# Reading a Nanobody Interface on an OCP N-Terminal Domain

The surface the binder covers is mixed: an exposed loop with greasy and polar residues, flanked by helices that carry acidic, basic and nonpolar side chains. It belongs to an OCP N-terminal domain-containing protein from Cyanobacteriota, and the binder is a nanobody. Everything here is computed, not measured: each edit's effect on binding is inferred from modelled complexes and how their interfaces score.

Target: MTFATDERTKQAVEQFRGFDVDTQLALLWFGYLDIKDKLIPANQTSAQDTAAALYDQIQAKSKEEQLQAQRDIASRADTDISRAYTALSSSAKLDVWLRLARGMENNTIIPMPSDYKLPENTKGFVDTIKSLEFEQRVDFTRSVVMEMGAK

Starting nanobody: QVQLVESGGGSVQAGGSLRLSCAASGSISSFIAVAWFRQAPGKGREGVAVIDGGPNYADAVKGRFTISQDNAKNTLYLQMNSLKPEDTAMYYCAATYPPPENGWLILESDFYYWGQGTQVTVSS

Folding the sequences together gives this model.
């Protein structure tokens, strides 16, 4: 299943899948920063309730465990948090990552280190993603996060 | 079949106010979501405000703009206060019956019905 329907967005999805887990997490964070001012939250679904419940479980952990929970989801590890993520709808999966990113901004979730630098092998992906329109960026994000979580 | 017609645009000095109206040919309360979008020259169309159970706003307009609807008049409103030159854009009324597929974001592609737009120009 894919939400990306155009060739550049599909290319970005395929490139993203090839990066290691910590690079994937960093790319999600920087991608959020690029578009956050255009986001308008919807009020509309039980998906928000299930996403909030999983986010609350992650937030309740130590900062180190919060990062590990994110790694476990992205790497599809077989943990309680990762299995709970897999059970979410695609909309709730995206909502979890929005909540995590906002938590990183306000320090309720472990923030990105201020001196972090993206690996050199991400340059082509970054060029591609910056050429996308806002809704293509959202479609990219939906496509990559729906594949995460325990098998 | 549903038609949306915007009005109330115009030119105003920075710091001024405008109220946009959007008249619907069908019952506006039947839509799952109603919204205002805007498009500045050379830019993509972006969401401004939505009612989808309750009001939500883009960060750039929070505290300055108010979205509301009057079901008896079948009209959606956008009260715009403390206008800035960067608010200059064509403003569009939009509506949809199906719930947004995203579930947590308001996207242009989730809106099926659109007006023709009304121009707002804010001079410094």
């Amino acid at each position: 299943m894919t939400f990306a329907t155009d060739e550049r967005t599909k290319q970005a999805v395929e490139q993203f899948r090839g990066f290691d887990v910590d690079t994937q997490l960093a790319l999600l964070w920087f991608g959020y920063l690029d578009i956050k001012d255009k986001l308008i939250p919807a009020n509309q679904t039980s998906a928000q309730d299930t996403a909030a419940a999983l986010y609350d479980q992650i937030q309740a952990k130590s900062k180190e465990e919060q990062l590990q929970a994110q790694r476990d989801i992205a790497s599809r590890a077989d943990t309680d948090i990762s299995r709970a993520y897999t059970a979410l709808s695609s909309s709730a999966k995206l909502d979890v990552w929005l909540r995590l990113a906002r938590g990183m901004e306000n320090n309720t979730i472990i923030p990105m280190p201020s001196d972090y630098k993206l690996p050199e092998n991400t340059k082509g992906f970054v060029d591609t993603i910056k050429s996308l329109e806002f809704e293509q960026r959202v479609d990219f994000t939906r496509s990559v996060v729906m594949e995460m979580g325990a098998k | 079949q549903v038609q949306l017609v915007e009005s109330g645009g115009g030119s105003v000095q920075a710091g001024g106010s405008l109220r946009l109206s959007c008249a619907a040919s069908g019952s506006i309360s039947s839509f799952i979501a109603v919204a205002w979008f805007r498009q500045a020259p050379g830019k993509g169309r972006e969401g401004v405000a939505v009612i989808d159970g309750g009001p939500n706003y883009a960060d750039a307009v929070k505290g300055r703009f108010t979205i509301s609807q009057d079901n008896a008049k079948n009209t959606l409103y956008l009260q715009m206060n403390s206008l800035k030159p960067e608010d200059t854009a064509m403003y569009y009324c939009a509506a949809t019956y199906p719930p947004p597929e995203n579930g947590w974001l308001i996207l242009e592609s989730d809106f099926y019905y659109w007006g023709q737009g009304t121009q707002v120009t804010v001079s410094s």

Numbering runs sequentially along each chain. On the target, the loop spans Leu39 to Asn43, with Lys36 to Lys38 beside it. Ser91, Leu94 and Asp95 line one helix; Phe134, Glu135, Val138, Asp139 and Arg142 line another. The binder reaches them with CDR2 (near residues 50 to 60) and a long CDR3 (roughly 97 to 113). Each trial edits the parent sequence, the best design so far.

## The Glu135 helix and the Gln48 edge

Trial 1 makes Ala33Tyr + Ser109Pro. In the parent sequence, binder Ala33, in CDR1, has no steady target contact, while Ser109, in CDR3, hydrogen-bonds to target Glu135 through both backbone and side chain. The edited binder is much less likely to bind, by the model, and the parent sequence stays. No trustworthy pose emerges, so new contacts cannot be read. Proline lacks serine's hydroxyl, which may cost the Glu135 bond, though Ala33Tyr could also contribute.

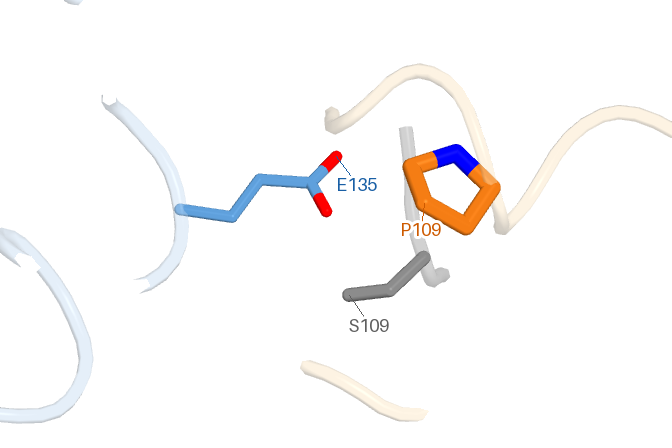
Close-up of Ser109Pro in the binder, old side chain gray and new one orange, with target Glu135 in blue. Dashes in these pictures mark polar contacts in a single prediction; only those that persist from model to model count as bonds in the text.

Trial 2 makes Gly103Glu + Leu107Gly, both in CDR3. Gly103 hydrogen-bonds through its backbone to target Gln48; Leu107 packs against Phe134, Glu135 and Val138. The pair scores far below the parent sequence, which is kept, and the model gives no reliable placement. Glycine has no side chain to cover the nonpolar target residues, a plausible part of the loss.

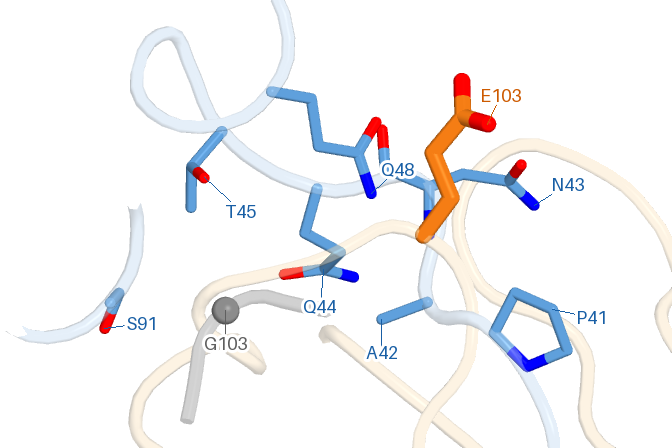
Gly103Glu, with the variant laid onto the earlier design's pose, near target Gln48, Ser91 and the Pro41 to Thr45 stretch.

## The Leu39 to Asn43 loop and its flanks

Trial 3 makes Asn56Ile + Leu105Thr. Asn56, in CDR2, hydrogen-bonds through its side chain to the backbone of target Pro41, and Leu105, in CDR3, packs on Leu39 and Val138. Together the edits are predicted to weaken binding severely, so neither is carried forward. The resulting interface is too uncertain to interpret. Isoleucine cannot make asparagine's side-chain hydrogen bond, and that may matter here.

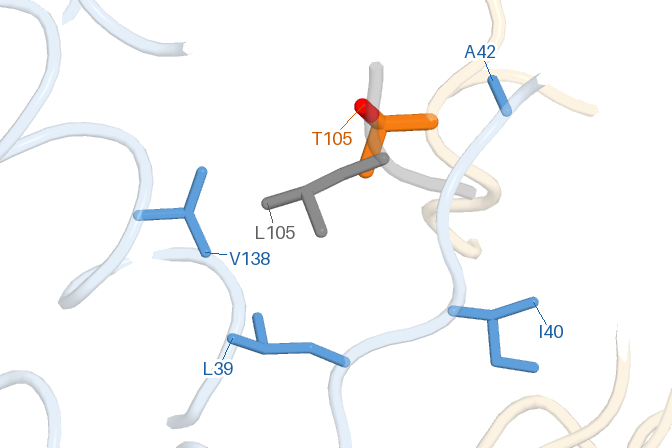
Leu105Thr, with the variant laid onto the earlier design's pose, beside target Leu39, Ile40, Ala42 and Val138.

Trial 4 makes Ala58Asp + Ser109Glu. Ala58, in CDR2, packs on target Ile40; Ser109 holds its two hydrogen bonds to Glu135. By the model, this version is far less likely to bind, and the parent sequence is unchanged. Its contacts remain unresolved. Glu109 would bring negative charge towards acidic Glu135, so repulsion is a likely factor, though not one this pair isolates.

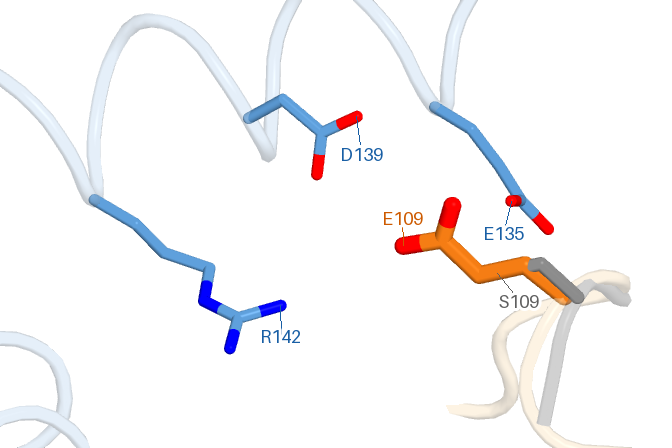
Ser109Glu, with the variant laid onto the earlier design's pose, facing target Glu135, Asp139 and Arg142.

Trial 5 makes Ala58Val + Gly103Pro. Ala58 packs on Ile40, and the Gly103 backbone bonds to Gln48. The edited binder scores above the parent sequence and replaces it, carrying Val58 and Pro103 forward. Val58 now packs on Lys38, and Pro103 on Ser46 and Gln48. Binder Asn56 gains packing on Ile40, and Trp104 gains packing on Ala42 and a backbone-to-backbone hydrogen bond with Ile40, while Asp52 loses its contacts with Asn43. Added nonpolar surface may outweigh those losses, but the two edits cannot be separated.

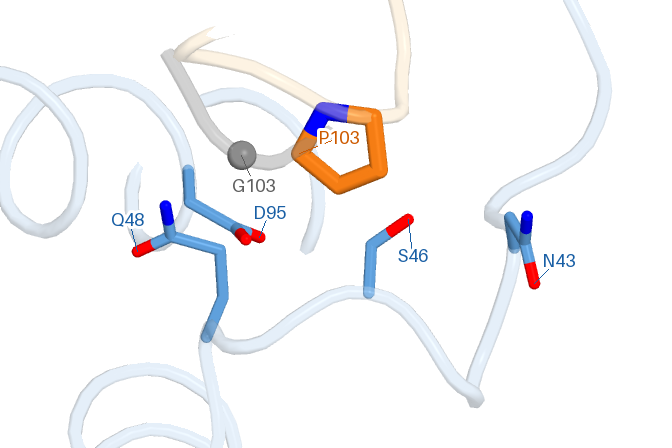
Gly103Pro, with the old binder laid onto the new pose, near target Asn43, Ser46, Gln48 and Asp95.

## From Lys38 across to Glu135

Trial 6 makes Ser109Val alone. In this parent sequence Ser109 makes only slight contact with target Glu135. Even so, the edit is predicted to weaken binding greatly, and Ser109 stays. No dependable pose shows what Val109 touches. A nonpolar side chain suits an acidic neighbour poorly, but the slight starting contact does not explain so large a drop.

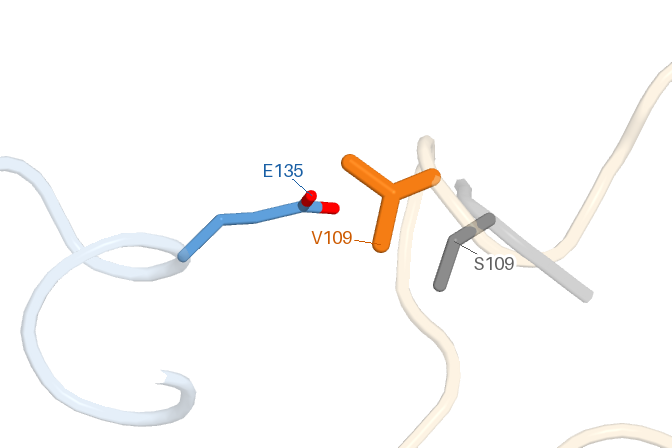
Ser109Val in the binder, with target Glu135.

Trial 7 makes Tyr57Thr + Val58Ala in CDR2. Tyr57 lightly brushes Leu39, Ile40 and Pro41; Val58 packs on Lys38. The result scores level with the parent sequence, which is retained. Thr57 keeps the same light contacts, Ala58 still packs on Lys38, and binder Ala60 now reaches Asp37. Preserved contacts probably explain the even outcome.

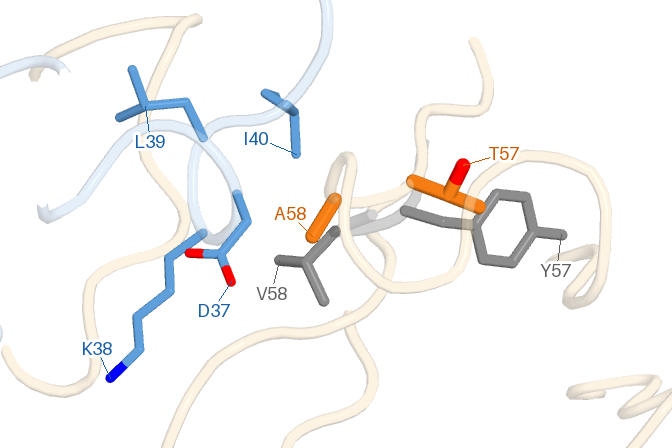
Tyr57Thr and Val58Ala, with target Asp37, Lys38, Leu39 and Ile40.

Trial 8 makes Val58Pro + Leu107Phe. Val58 packs on Lys38, and Leu107 on Glu135 and Val138. This combination is much less likely to bind, by the model, and neither edit is kept. The prediction offers no secure contacts. Phenylalanine is nonpolar like leucine but bulkier, so size may be a problem at 107; proline's rigidity at 58 is an equally open explanation.

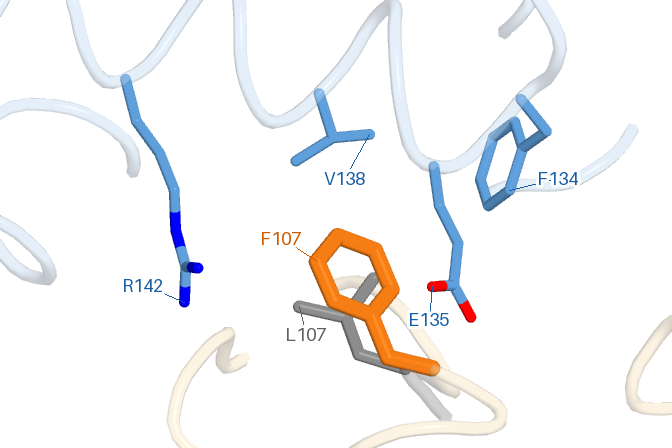
Leu107Phe, with target Phe134, Glu135, Val138 and Arg142.

Trial 9 makes Pro103Ile + Leu107Lys. Pro103 packs on Ser46 and Gln48, while Leu107 again covers Glu135 and Val138. The edited sequence scores far below its parent, which remains in place, and its pose is not credible enough to describe. Lysine could attract Glu135, but its charge is a poor match for nonpolar Val138; that may contribute.

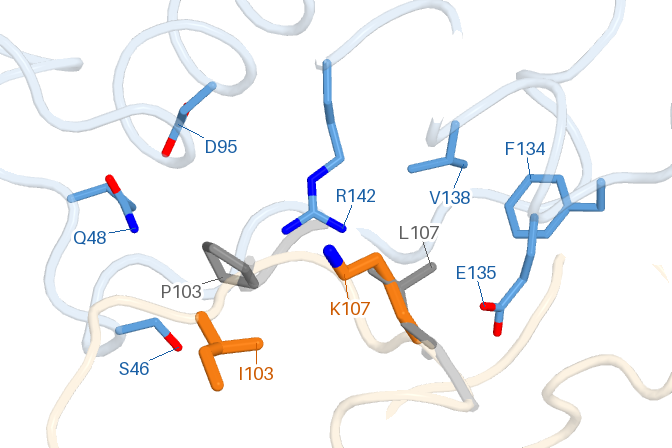
Pro103Ile and Leu107Lys, with the variant laid onto the earlier design's pose, near target Gln48, Asp95, Glu135 and Val138.

## The core of CDR3

Trial 10 makes Trp104Leu + Ser109Arg. Trp104 forms a backbone-to-backbone hydrogen bond with Ile40, a side-chain hydrogen bond to Asp95, and packing on Ala42, Leu98, Arg99 and Arg102. Ser109 only grazes Glu135. The pair is predicted to strengthen binding, and both edits enter the parent sequence. The pose shifts: Leu104 bonds backbone-to-backbone with Ala42 and packs on Gln48, Ser91 and Asp95, while binder Asp52 regains Asn43. Arg109 forms salt bridges with Glu135 and Asp139, despite lying near like-charged Arg142. Opposite charges there offer a likely reason, although Trp104Leu may share in the gain.

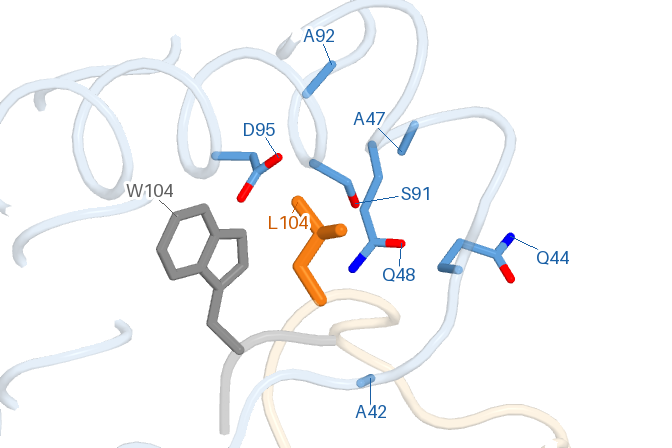
Trp104Leu, with the old binder laid onto the new pose, near target Ala42, Gln48, Ser91 and Asp95.

Trial 11 makes Leu105Phe + Ile106Trp. Leu105 packs on Leu39 and Val138; Ile106 bonds backbone-to-backbone with Ile40 and packs on Ile40 and Ala42. With both changes the binder is more likely to bind, by the model, so Phe105 and Trp106 are carried forward. Phe105 now meets Leu39 and Leu98, while Trp106 keeps the Ile40 backbone bond and its packing on Ala42. Elsewhere, binder Val50 gains Ile40, and Leu107 exchanges Val138 for Phe134. Larger aromatic surfaces may suit this nonpolar patch, though their shares are unknown.

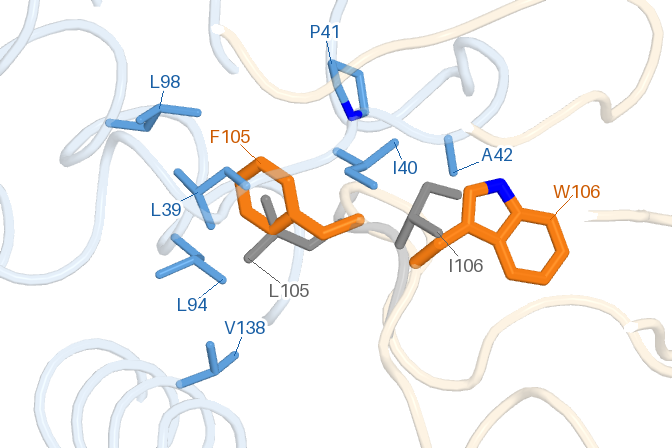
Leu105Phe and Ile106Trp, with target Leu39, Ile40, Ala42, Leu98 and Val138.

Trial 12 makes Asn56Gly + Leu104Tyr. Asn56 packs on Pro41 and hydrogen-bonds to its backbone; Leu104 bonds backbone-to-backbone with Ala42 and packs on Leu94 and Asp95. The edits score below the parent sequence and are dropped. Gly56 merely skims Ile40. Tyr104 keeps the Ala42 bond and packs on Gln48, Asp95 and Leu98. Since contacts at 104 persist, the missing Asn56 side chain is the likelier cost, but the pair does not prove it.

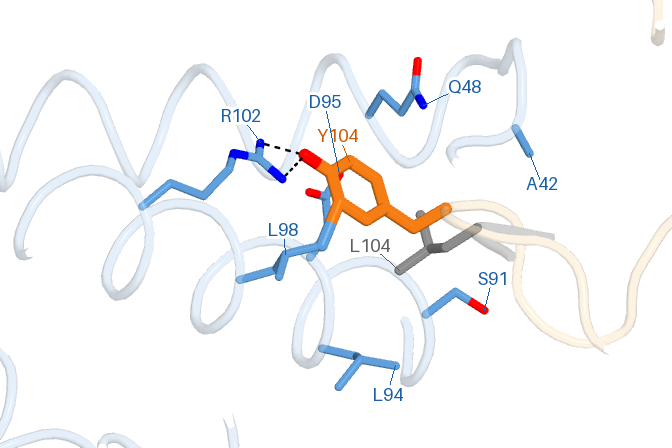
Leu104Tyr, with target Ala42, Gln48, Leu94, Asp95 and Leu98.

## Position 103 and the CDR2 rim

Trial 13 makes Pro103Asn alone. Pro103 packs on target Ser91. The change is predicted to strengthen binding, and Asn103 joins the parent sequence. Asn103 itself touches only lightly, at Thr45 and Ser91. Binder Asp59 gains a backbone-to-backbone hydrogen bond with Asp37 and packing there, and Pro100 gains Ala42. A polar side chain suits Thr45 and Ser91, but direct contacts alone do not account for the gain.

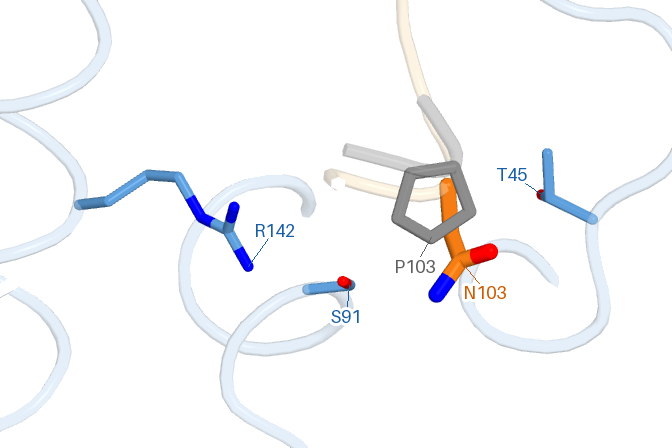
Pro103Asn, with target Thr45, Ser91 and Arg142.

Trial 14 makes Val58Gly + Phe105Met. Val58 packs on Lys38 and Ile40, and Phe105 on Leu39. This version is less likely to bind, by the model, so the parent sequence keeps both residues. Gly58 has only faint contact with Asp37, Leu39 and Ile40; Met105 holds Leu39 and adds Val138. Lost side-chain surface at 58 is a reasonable explanation, with the role of Met105 unsettled.

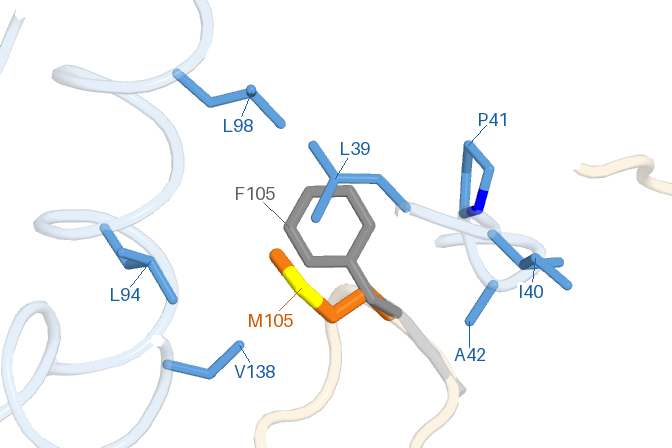
Phe105Met, with target Leu39, Ile40, Leu94, Leu98 and Val138.

Trial 15 makes Ile32Glu + Gly54Ala. Ile32, in CDR1, has no steady target contact, and Gly54, in CDR2, just reaches Asn43. The score is essentially unchanged, and the parent sequence stands. Neither new residue makes steady contact, and Asp59 loses its backbone bond and packing at Asp37. The edited positions' peripheral roles probably explain the small effect.

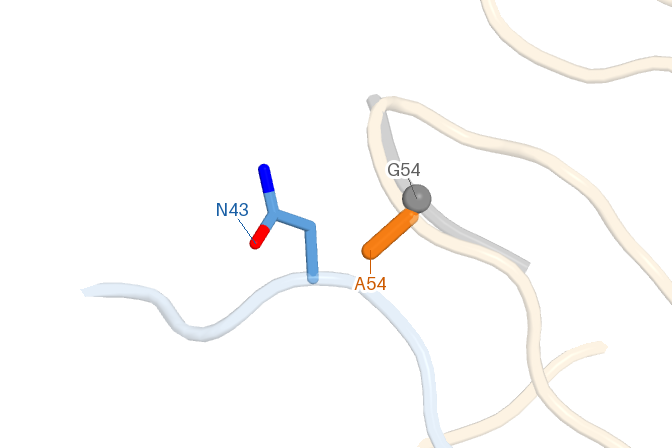
Gly54Ala, with target Asn43.

## Asn43, Ser91 and the patch beside Leu39

Trial 16 makes Asp52Ser + Phe105Trp. Asp52 packs on Asn43 and hydrogen-bonds to both its side chain and backbone; Phe105 packs on Leu39. Together they are predicted to weaken binding sharply, and neither is adopted. Ser52 keeps only a backbone hydrogen bond to Asn43. Trp105 spreads over Leu39, Ile40, Leu94, Leu98 and Val138, yet this wider packing does not compensate. Losing Asp52's side-chain bonds is a likely reason.

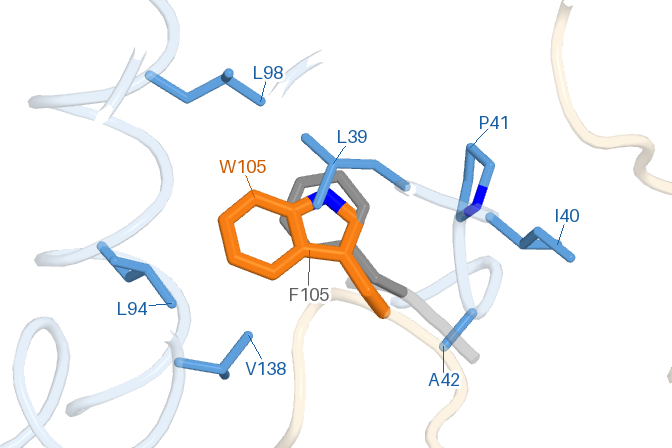
Phe105Trp, with target Leu39, Ile40, Leu94, Leu98 and Val138.

Trial 17 makes Asn102Gly + Phe105Tyr. Asn102 hydrogen-bonds through its backbone to Ser91 and packs on Arg142; Phe105 packs on Leu39. The variant scores far below the parent sequence, which is kept. Gly102 retains the Ser91 bond but loses Arg142. Tyr105 packs on Leu39, Ile40, Pro41 and Leu98, while Asp59 and Pro100 lose contacts at Asp37 and Ala42. Tyrosine's added polarity may fit this greasy patch poorly, but the contacts do not fully explain the size of the drop.

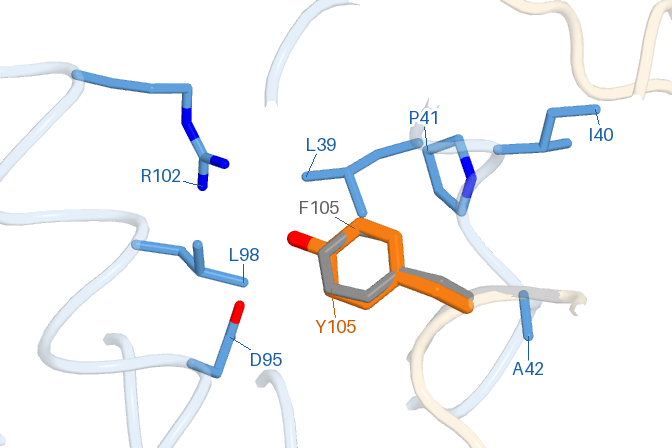
Phe105Tyr, with target Leu39, Ile40, Pro41 and Leu98.

The best design is therefore the one from trial 13, modelled as far more likely to bind than the starting nanobody. It carries Ala58Val, Gly103Asn, Trp104Leu, Leu105Phe, Ile106Trp and Ser109Arg.

Final nanobody: QVQLVESGGGSVQAGGSLRLSCAASGSISSFIAVAWFRQAPGKGREGVAVIDGGPNYVDAVKGRFTISQDNAKNTLYLQMNSLKPEDTAMYYCAATYPPPENNLFWLERDFYYWGQGTQVTVSS

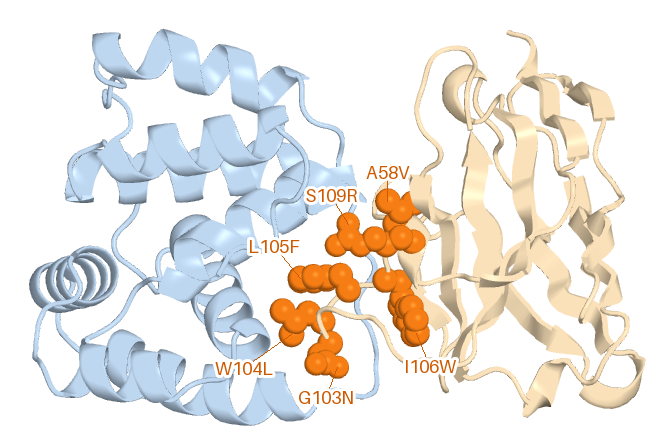
The whole final complex, target pale blue and binder pale orange, with side chains that differ from the start as orange spheres.

## What this target wants from a binder

The predictions favor a CDR3 that is nonpolar at its center and positively charged near the acidic helix. Arg109 answers Glu135 and Asp139; proline, glutamate and valine there all accompany large losses, and only valine was tested alone. Leu107 covers Phe134, Glu135 and Val138, and every trial replacing it, with glycine, phenylalanine or lysine, does badly, always beside another edit.

Around the Leu39 to Asn43 loop, the favored set is Leu104, Phe105 and Trp106. At 105, threonine, methionine, tryptophan and tyrosine all appear in losing pairs, so neither more polarity nor more contact is a safe improvement. At 103, asparagine is favored over proline in a direct comparison.

In CDR2, the favored residues are Asp52 for Asn43 and Asn56 for the Pro41 backbone, both through side-chain hydrogen bonds. Position 58 seems to accept a small nonpolar residue, valine or alanine; glycine, proline and aspartate there fall in losing pairs. The main things to avoid are added negative charge facing Glu135, loss of the polar anchors in CDR2, and trading away Leu107. Most of these lessons come from paired edits, so they remain modelled tendencies, not settled rules.